# Mutating a minibinder against a carbon-nitrogen hydrolase

The target is a carbon-nitrogen hydrolase from *Nonomuraea maritima*, possibly a single domain of it. The site is a largely hydrophobic surface of β-strands, bordered by loops, with one strand offering its backbone for pairing.

Target sequence: MHERGRLRAGNRLAPLRLPTPAGDVTVGVQLCREIRFPEQWRHLVDAGADVLVYLTYAANPSEPAGVWRSHLISRAAENQRFVLACNVADPLRHCPSMVVSPRGEVLAEAASAAPELLRTTVDVNLTSDWYLGQRRDLSRL

Starting binder, 63 residues: MKVIDFPLYINEPGKENVYVVQKSSKKMVVIIQLGENEYFQIVLDGDDVYPERKKSSKPLVEN

Backbone model:
Amino acid sequence: MHERGRLRAGNRLAPLRLPTPAGDVTVGVQLCREIRFPEQWRHLVDAGADVLVYLTYAANPSEPAGVWRSHLISRAAENQRFVLACNVADPLRHCPSMVVSPRGEVLAEAASAAPELLRTTVDVNLTSDWYLGQRRDLSRL
Amino acid sequence: MKVIDFPLYINEPGKENVYVVQKSSKKMVVIIQLGENEYFQIVLDGDDVYPERKKSSKPLVEN
Repeated sequence: MHERGRLRAGNRLAPLRLPTPAGDVTVGVQLCREIRFPEQWRHLVDAGADVLVYLTYAANPSEPAGVWRSHLISRAAENQRFVLACNVADPLRHCPSMVVSPRGEVLAEAASAAPELLRTTVDVNLTSDWYLGQRRDLSRL
Repeated sequence: MKVIDFPLYINEPGKENVYVVQKSSKKMVVIIQLGENEYFQIVLDGDDVYPERKKSSKPLVEN
């Protein structure tokens, strides 16, 4: 038996709080073209996300190679959060599935466009608010 | 900043706790192990996206 929720368009900027025996883990979810909007990922982090999850089945040969990969790395590094990214096993996909660390290091990346299971260890204690704490009040400009 | 101790258990303590399932269907799945007998997954299936909590010793992972 399992419990199933539903994320709707109106609530995708509310992170999901997951109780665990060791404390809560809060997950932010972004989909498909939302990778293009870093402010949404930052909003989830500001709202308490410890881990960012990205789900897409983007397969389109007209997209520039490597751009999605660069976005995923930047989203992880700029927010100092893990990014768990899942794409389709399709030769035309924009980017392999991958796991990116809070420092922007790719910890696991699909080796091909074939079906593949990525396995990794995430320790949310490796996340940080160091960068976010350095933001300046723009009213002084 | 809140310090959160993430659970360190999967089949082997202190090992893998996240699974990203790349498969050829349009059902995209990311799985997070929450404890010995519980995992959480986020699924994108067509136009639907949904979180699920499941009570199991480990996730069923198929390509």

At the outset, the binder's second strand pairs with target Glu116, Leu118 and Thr120, while its later strands cover target residues such as Val53, Leu55 and Leu84. Every structure here is computed rather than measured, so read each effect on binding as a prediction. Each mutant is made from the current lead, the best binder so far, and compared with it.

## p.Val18His+p.Val29Phe+p.Phe40Ile

Should we consider this mutant a downgrade from the starting design? Yes, a large predicted downgrade, and it is dropped.

Binder Val18 normally nestles against target Leu84, Thr120 and Val122, binder Phe40 meets target Leu18, and binder Val29 only grazes the site. The mutant cannot be placed reliably. Burying a polar histidine may be costly, but the three effects cannot be separated.

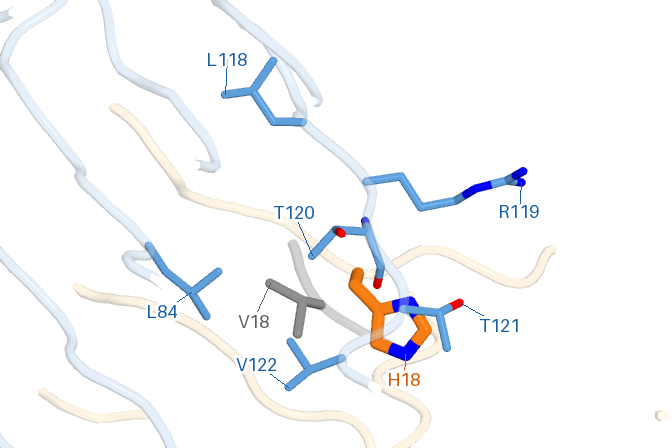
Binder p.Val18His near target Leu84, Thr120 and Val122, with the old side chain gray, the new one orange and target residues blue. Dashes in these pictures mark polar contacts in a single prediction; the description keeps to bonds found in a majority of the models.

## p.Gln22Met+p.Met28Leu+p.Asp47Glu

With these mutations, would the complex be more or less stable? Less stable, by prediction, so the starting design stays.

Binder Gln22 hydrogen-bonds to target Ser97, Ser112 and Ala114. Methionine lacks the amide and loses those bonds, a likely reason for the decline. Binder Leu28 also gives up target Leu55 and Thr56, while position 47 has little contact to lose.

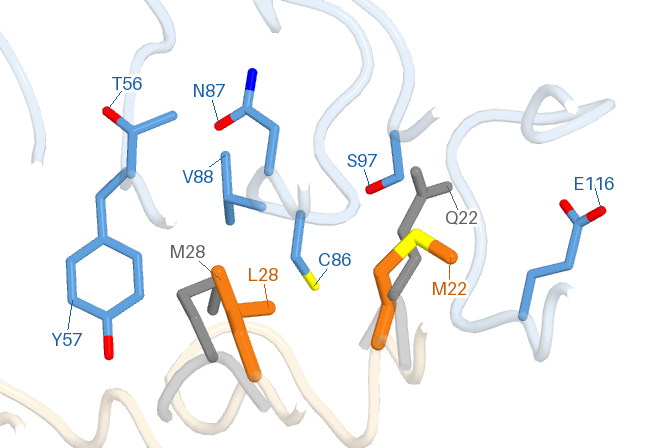
Binder p.Gln22Met+p.Met28Leu near target Thr56, Tyr57, Ser97 and Glu116.

## p.Asp5Asn+p.Val20Pro+p.Val49Tyr

What is your verdict on this trio: tighter, looser or the same? Far looser in the prediction, and none is kept.

No trustworthy pose emerges, so we can only infer why. Binder Val20 pairs its backbone with target Leu118, and proline lacks the amide hydrogen used in strand pairing. Tyrosine may also crowd target Leu7 and Leu31, where binder Val49 fits. Binder Asp5 is peripheral.

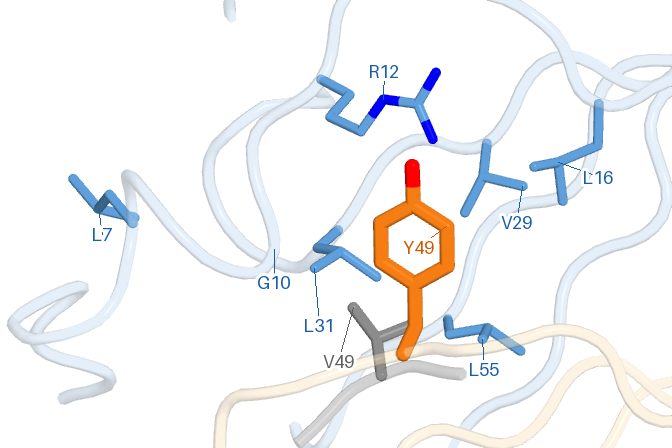
Binder p.Val49Tyr near target Leu7, Leu16 and Leu31.

## p.Glu16Tyr

Does the binder bind better with p.Glu16Tyr? Yes, it is predicted to bind far better, and this becomes the current lead.

In the binder's second strand, Glu16 lies against target Arg119 and Thr120. Tyr16 instead rests on target Val25 and Val124 and pairs its backbone with Val122. Its neighbours rearrange: binder Lys15 and Asn17 lose backbone bonds, while Pro13 gains one to target Asn125. The ring probably anchors this stretch on a hydrophobic patch that suits glutamate poorly.

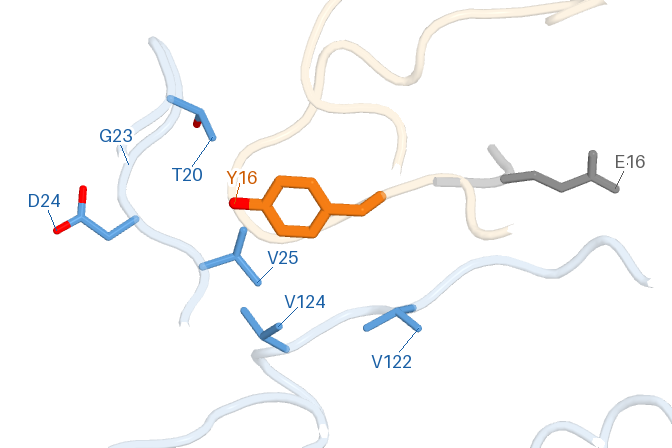
Binder p.Glu16Tyr near target Val25, Val122 and Val124, with the old binder laid onto the new pose.

## p.Phe40Leu

Would binding be better or worse after p.Phe40Leu? Neither: it is expected to be similar, and Phe40 stays.

Either side chain reaches target Leu18 from the binder's fourth strand, suggesting that this contact needs no aromatic ring.

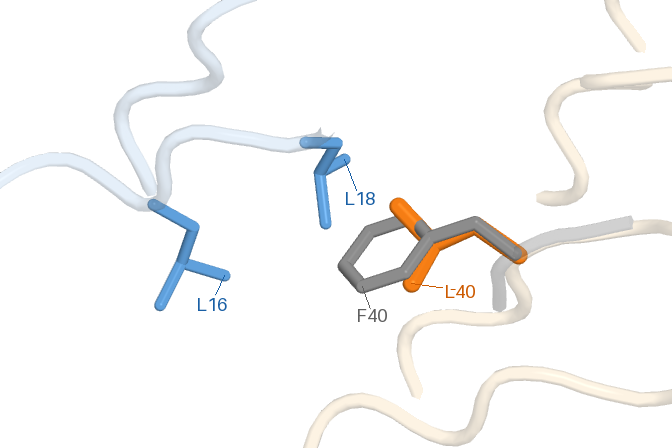
Binder p.Phe40Leu beside target Leu16 and Leu18.

## p.Gly14His+p.Lys23Val+p.Phe40His

Can you say whether this mutant attaches better? No, its modelled attachment is about as before, so the current lead stands.

In the binder's loops, His14 adds a hydrogen bond to target Asn125 as Pro13 loses one, and the backbone bond to target Ala89 passes from binder position 23 to Ser24. Binder His40 still meets target Leu18. These exchanges may roughly cancel.

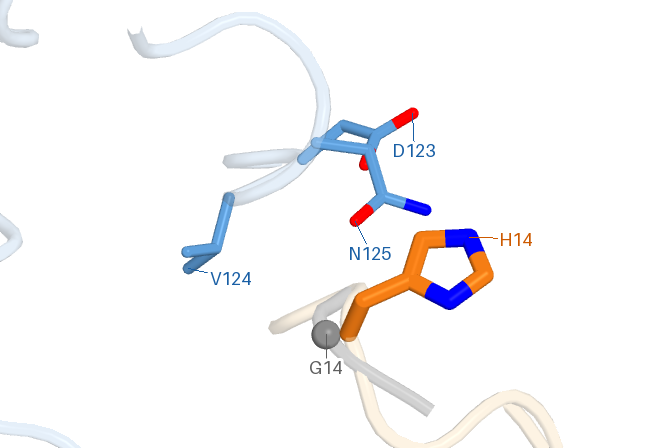
Binder p.Gly14His beside target Asp123, Val124 and Asn125.

## p.Leu44Ala

Is p.Leu44Ala a downgrade from the current lead? No, it is a predicted lateral move, and is not adopted.

Leu44, in the binder's fourth strand, covers target Leu55, Thr56 and Tyr57. Alanine reaches only Leu55, so the extra packing apparently contributes little.

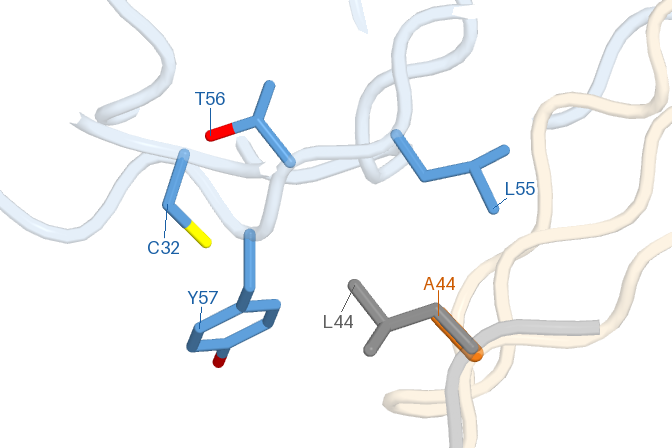
Binder p.Leu44Ala near target Leu55, Thr56 and Tyr57.

## p.Asp48Leu+p.Lys55Arg

Would this pair make the complex more or less stable? It is computed to be about equally stable, and we keep neither.

Both sit in the binder's fifth strand. Asp48 only brushes target Arg6, and leucine makes no lasting contact. Binder position 55 stays clear of the target either way.

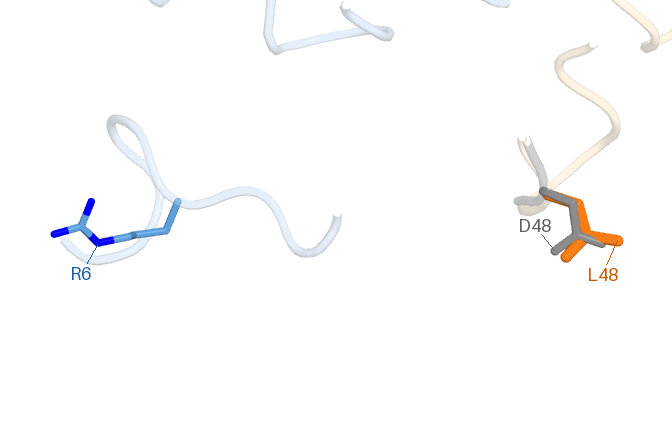
Binder p.Asp48Leu with target Arg6.

## p.Tyr16Trp+p.Lys54Arg

Tighter, looser or the same with these two? Predicted binding is about the same, so the current lead remains.

Binder Trp16 keeps tyrosine's contacts, spreads across target Ala22, Gly23 and Asp24, and hydrogen-bonds to target Thr20. Binder position 54 stays off the interface. Covering the two target valines may be what matters, and either ring does that.

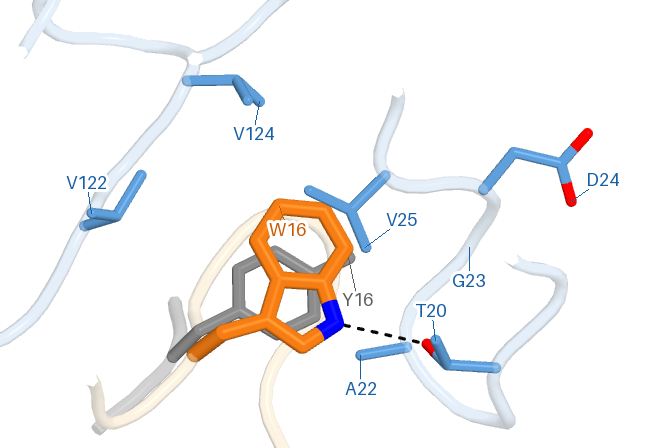
Binder p.Tyr16Trp near target Thr20, Ala22, Val25 and Val124.

## p.Val20Phe+p.Gln22Asn

Does the binder bind better with this pair? No, worse by prediction, and both are discarded.

Binder Phe20 reaches further, adding target Leu84, Ala85 and Val99, but binder Val18 and Met28 lose some packing, perhaps through crowding. The shorter Asn22 retains a hydrogen bond to target Ser97 and adds one to Ala89, yet loses those to the backbones of Ser97, Ser112 and Ala114. Either mutation could be responsible.

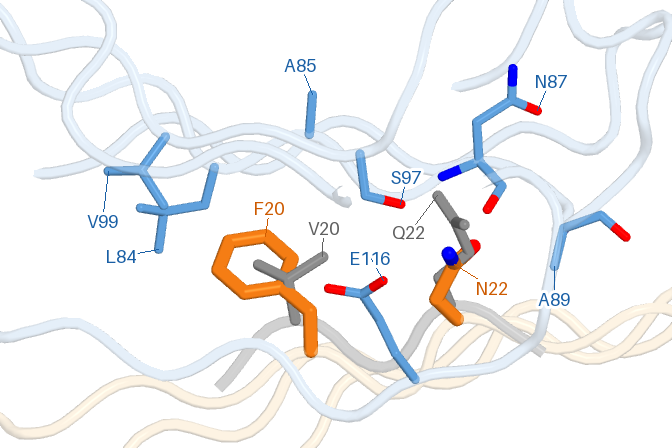
Binder p.Val20Phe+p.Gln22Asn near target Leu84, Ala89, Ser97 and Val99.

## p.Val43Ala+p.Glu52Trp

Would this mutant bind better or worse? Neither, according to the prediction, and it is set aside.

Binder position 43 merely skims target Leu55 as valine or alanine, and position 52 finds no consistent partner even as tryptophan. Size seems to matter little at these positions.

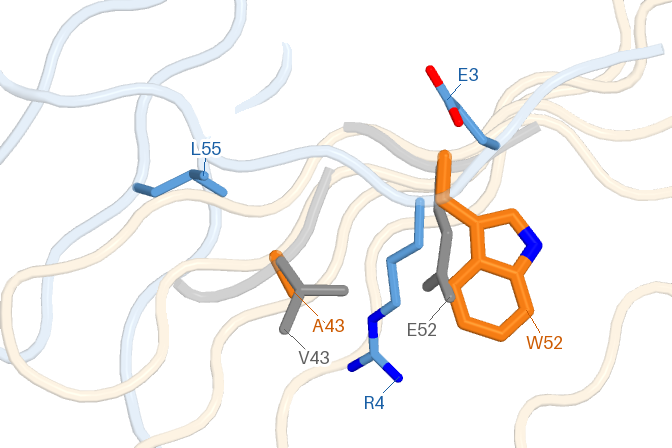
Binder p.Val43Ala+p.Glu52Trp with target Glu3, Arg4 and Leu55.

## p.Tyr19Phe+p.Met28Arg+p.Ile42Val

Can you tell whether these three help the binder attach? Yes, it is predicted to attach better, and all three enter the current lead.

Each strand position keeps its partners: binder Phe19 has target Leu117 and Arg119, binder Arg28 the target patch around Tyr57 and Cys86, and binder Val42 target Val29, Val53 and Leu55. Arginine's long hydrocarbon stem can plausibly stand in for methionine. Elsewhere, binder Gly14 and Tyr16 gain hydrogen bonds to target Ala22 and Thr20, respectively. Similar bonds bring no gain in the Trp16 mutant, however, so the cause remains open.

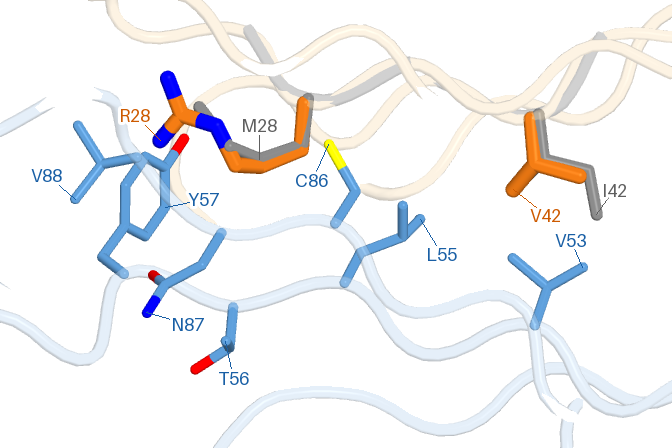
Binder p.Met28Arg+p.Ile42Val near target Val53, Leu55, Tyr57 and Cys86.

## p.Ile32Val+p.Tyr50Asn

Should this pair count as a downgrade? No, the prediction is essentially level, and the current lead holds.

Binder Val32 falls short of target Leu84, and binder Asn50 loses tyrosine's packing against target Gly5 and Arg6. Binder Asp48 also loses its salt bridge to Arg6. New hydrogen bonds from binder Tyr16 and Arg28 to the target backbone may compensate.

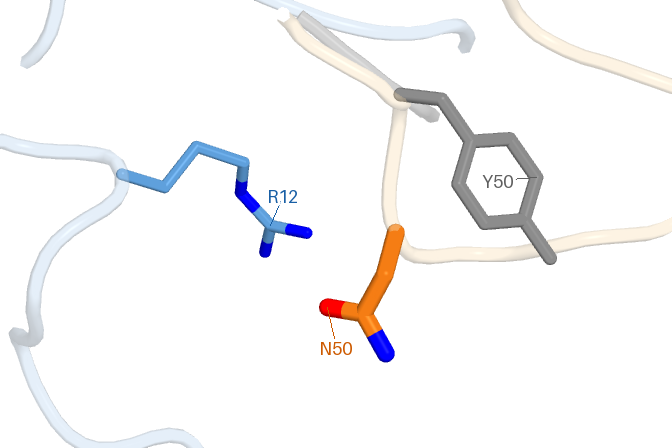
Binder p.Tyr50Asn with target Arg12, the old binder laid onto the new pose.

## p.Lys2Leu+p.Lys23Thr

With these lysines replaced, would the complex be more or less stable? More stable, as computed, and both mutations are carried forward.

Binder position 2 has no persistent target contact before or after, and loop residue Thr23 keeps lysine's backbone bond to target Ala89. Binder Val20 newly touches target Leu84, but the contacts do not really explain the gain.

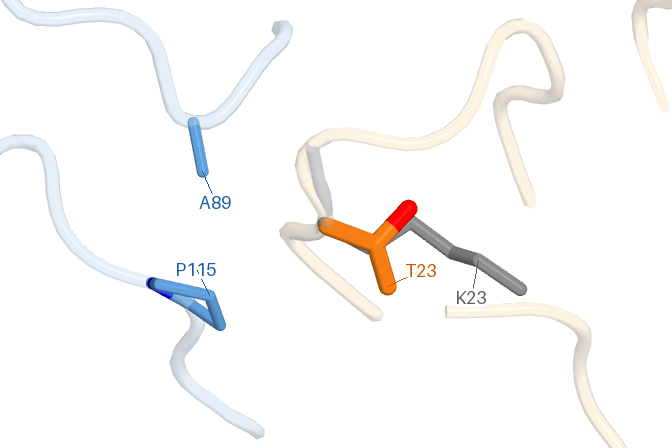
Binder p.Lys23Thr near target Ala89 and Pro115.

## p.Phe19Leu+p.Leu44Ala

Your verdict here: tighter, looser or unchanged? Expected binding is about unchanged, so neither mutation is adopted.

Binder Leu19 still lies against target Leu117 and Arg119, suggesting that the ring is dispensable. Binder Ala44 keeps target Leu55 but loses Leu31 and Tyr57, again at little apparent cost.

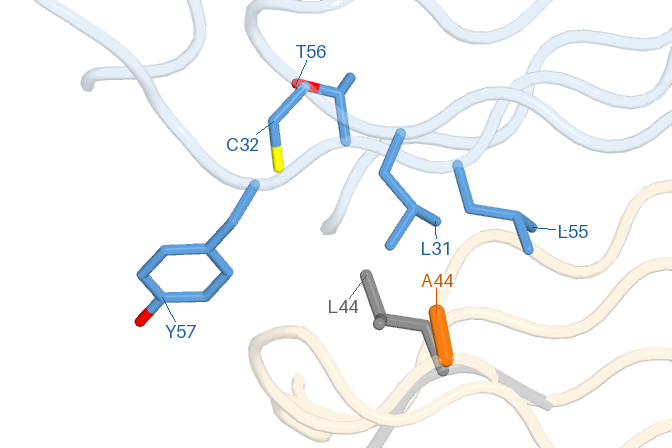
Binder p.Leu44Ala near target Leu31, Leu55 and Tyr57.

## p.Phe19Arg+p.Asp48Ala+p.Arg53Ile

Does this mutant bind the target better? No, it is predicted to bind worse, and is dropped.

Binder Arg19 brings a positive charge close to target Arg119. Binder Ala48 loses the salt bridge to target Arg6, and binder Ile53 the hydrogen bond to the backbone of target Pro19. Repulsion is a plausible contributor, especially since the Asn50 mutant tolerates losing that salt bridge, but no mutant isolates it.

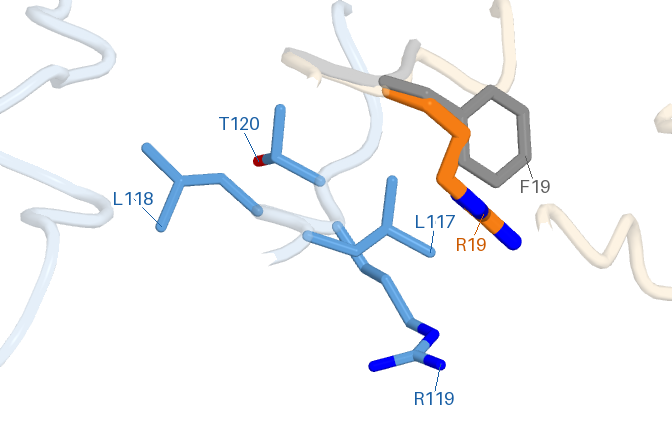
Binder p.Phe19Arg near target Leu117 and Arg119.

## The resulting design

The best design overall carries p.Lys2Leu+p.Glu16Tyr+p.Tyr19Phe+p.Lys23Thr+p.Met28Arg+p.Ile42Val. Its interface is modelled with confidence, and its predicted binding is far better than at the start.

Final sequence: MLVIDFPLYINEPGKYNVFVVQTSSKKRVVIIQLGENEYFQVVLDGDDVYPERKKSSKPLVEN

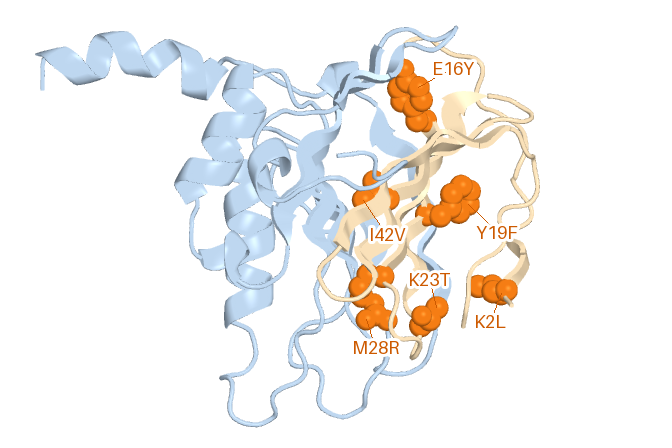
The whole final complex, with the target pale blue, the binder pale orange and side chains that differ from the start as orange spheres.

## What does this target want?

The predictions favor a binder strand paired with the target from Glu116 to Val122. The clearest preference is for an aromatic residue at binder position 16, over target Val25 and Val124. Combined mutants suggest keeping compact hydrophobic residues at binder positions 18 and 20, an uncharged hydrophobic one at 19, and glutamine at 22 to reach the target's loop backbones.

On the neighbouring strands, the favored design covers hydrophobic target surface with binder Val30, Val42 and Val49 and a long side chain at 28. Binder positions 40 and 44 tolerate smaller residues.

The predictions discourage proline or buried polar groups in the hydrophobic middle of the pairing strand, bulky rings at binder positions 20 and 49, replacing binder Gln22, and positive charge beside target Arg119. Each of these cautions is inferred from mutations made together.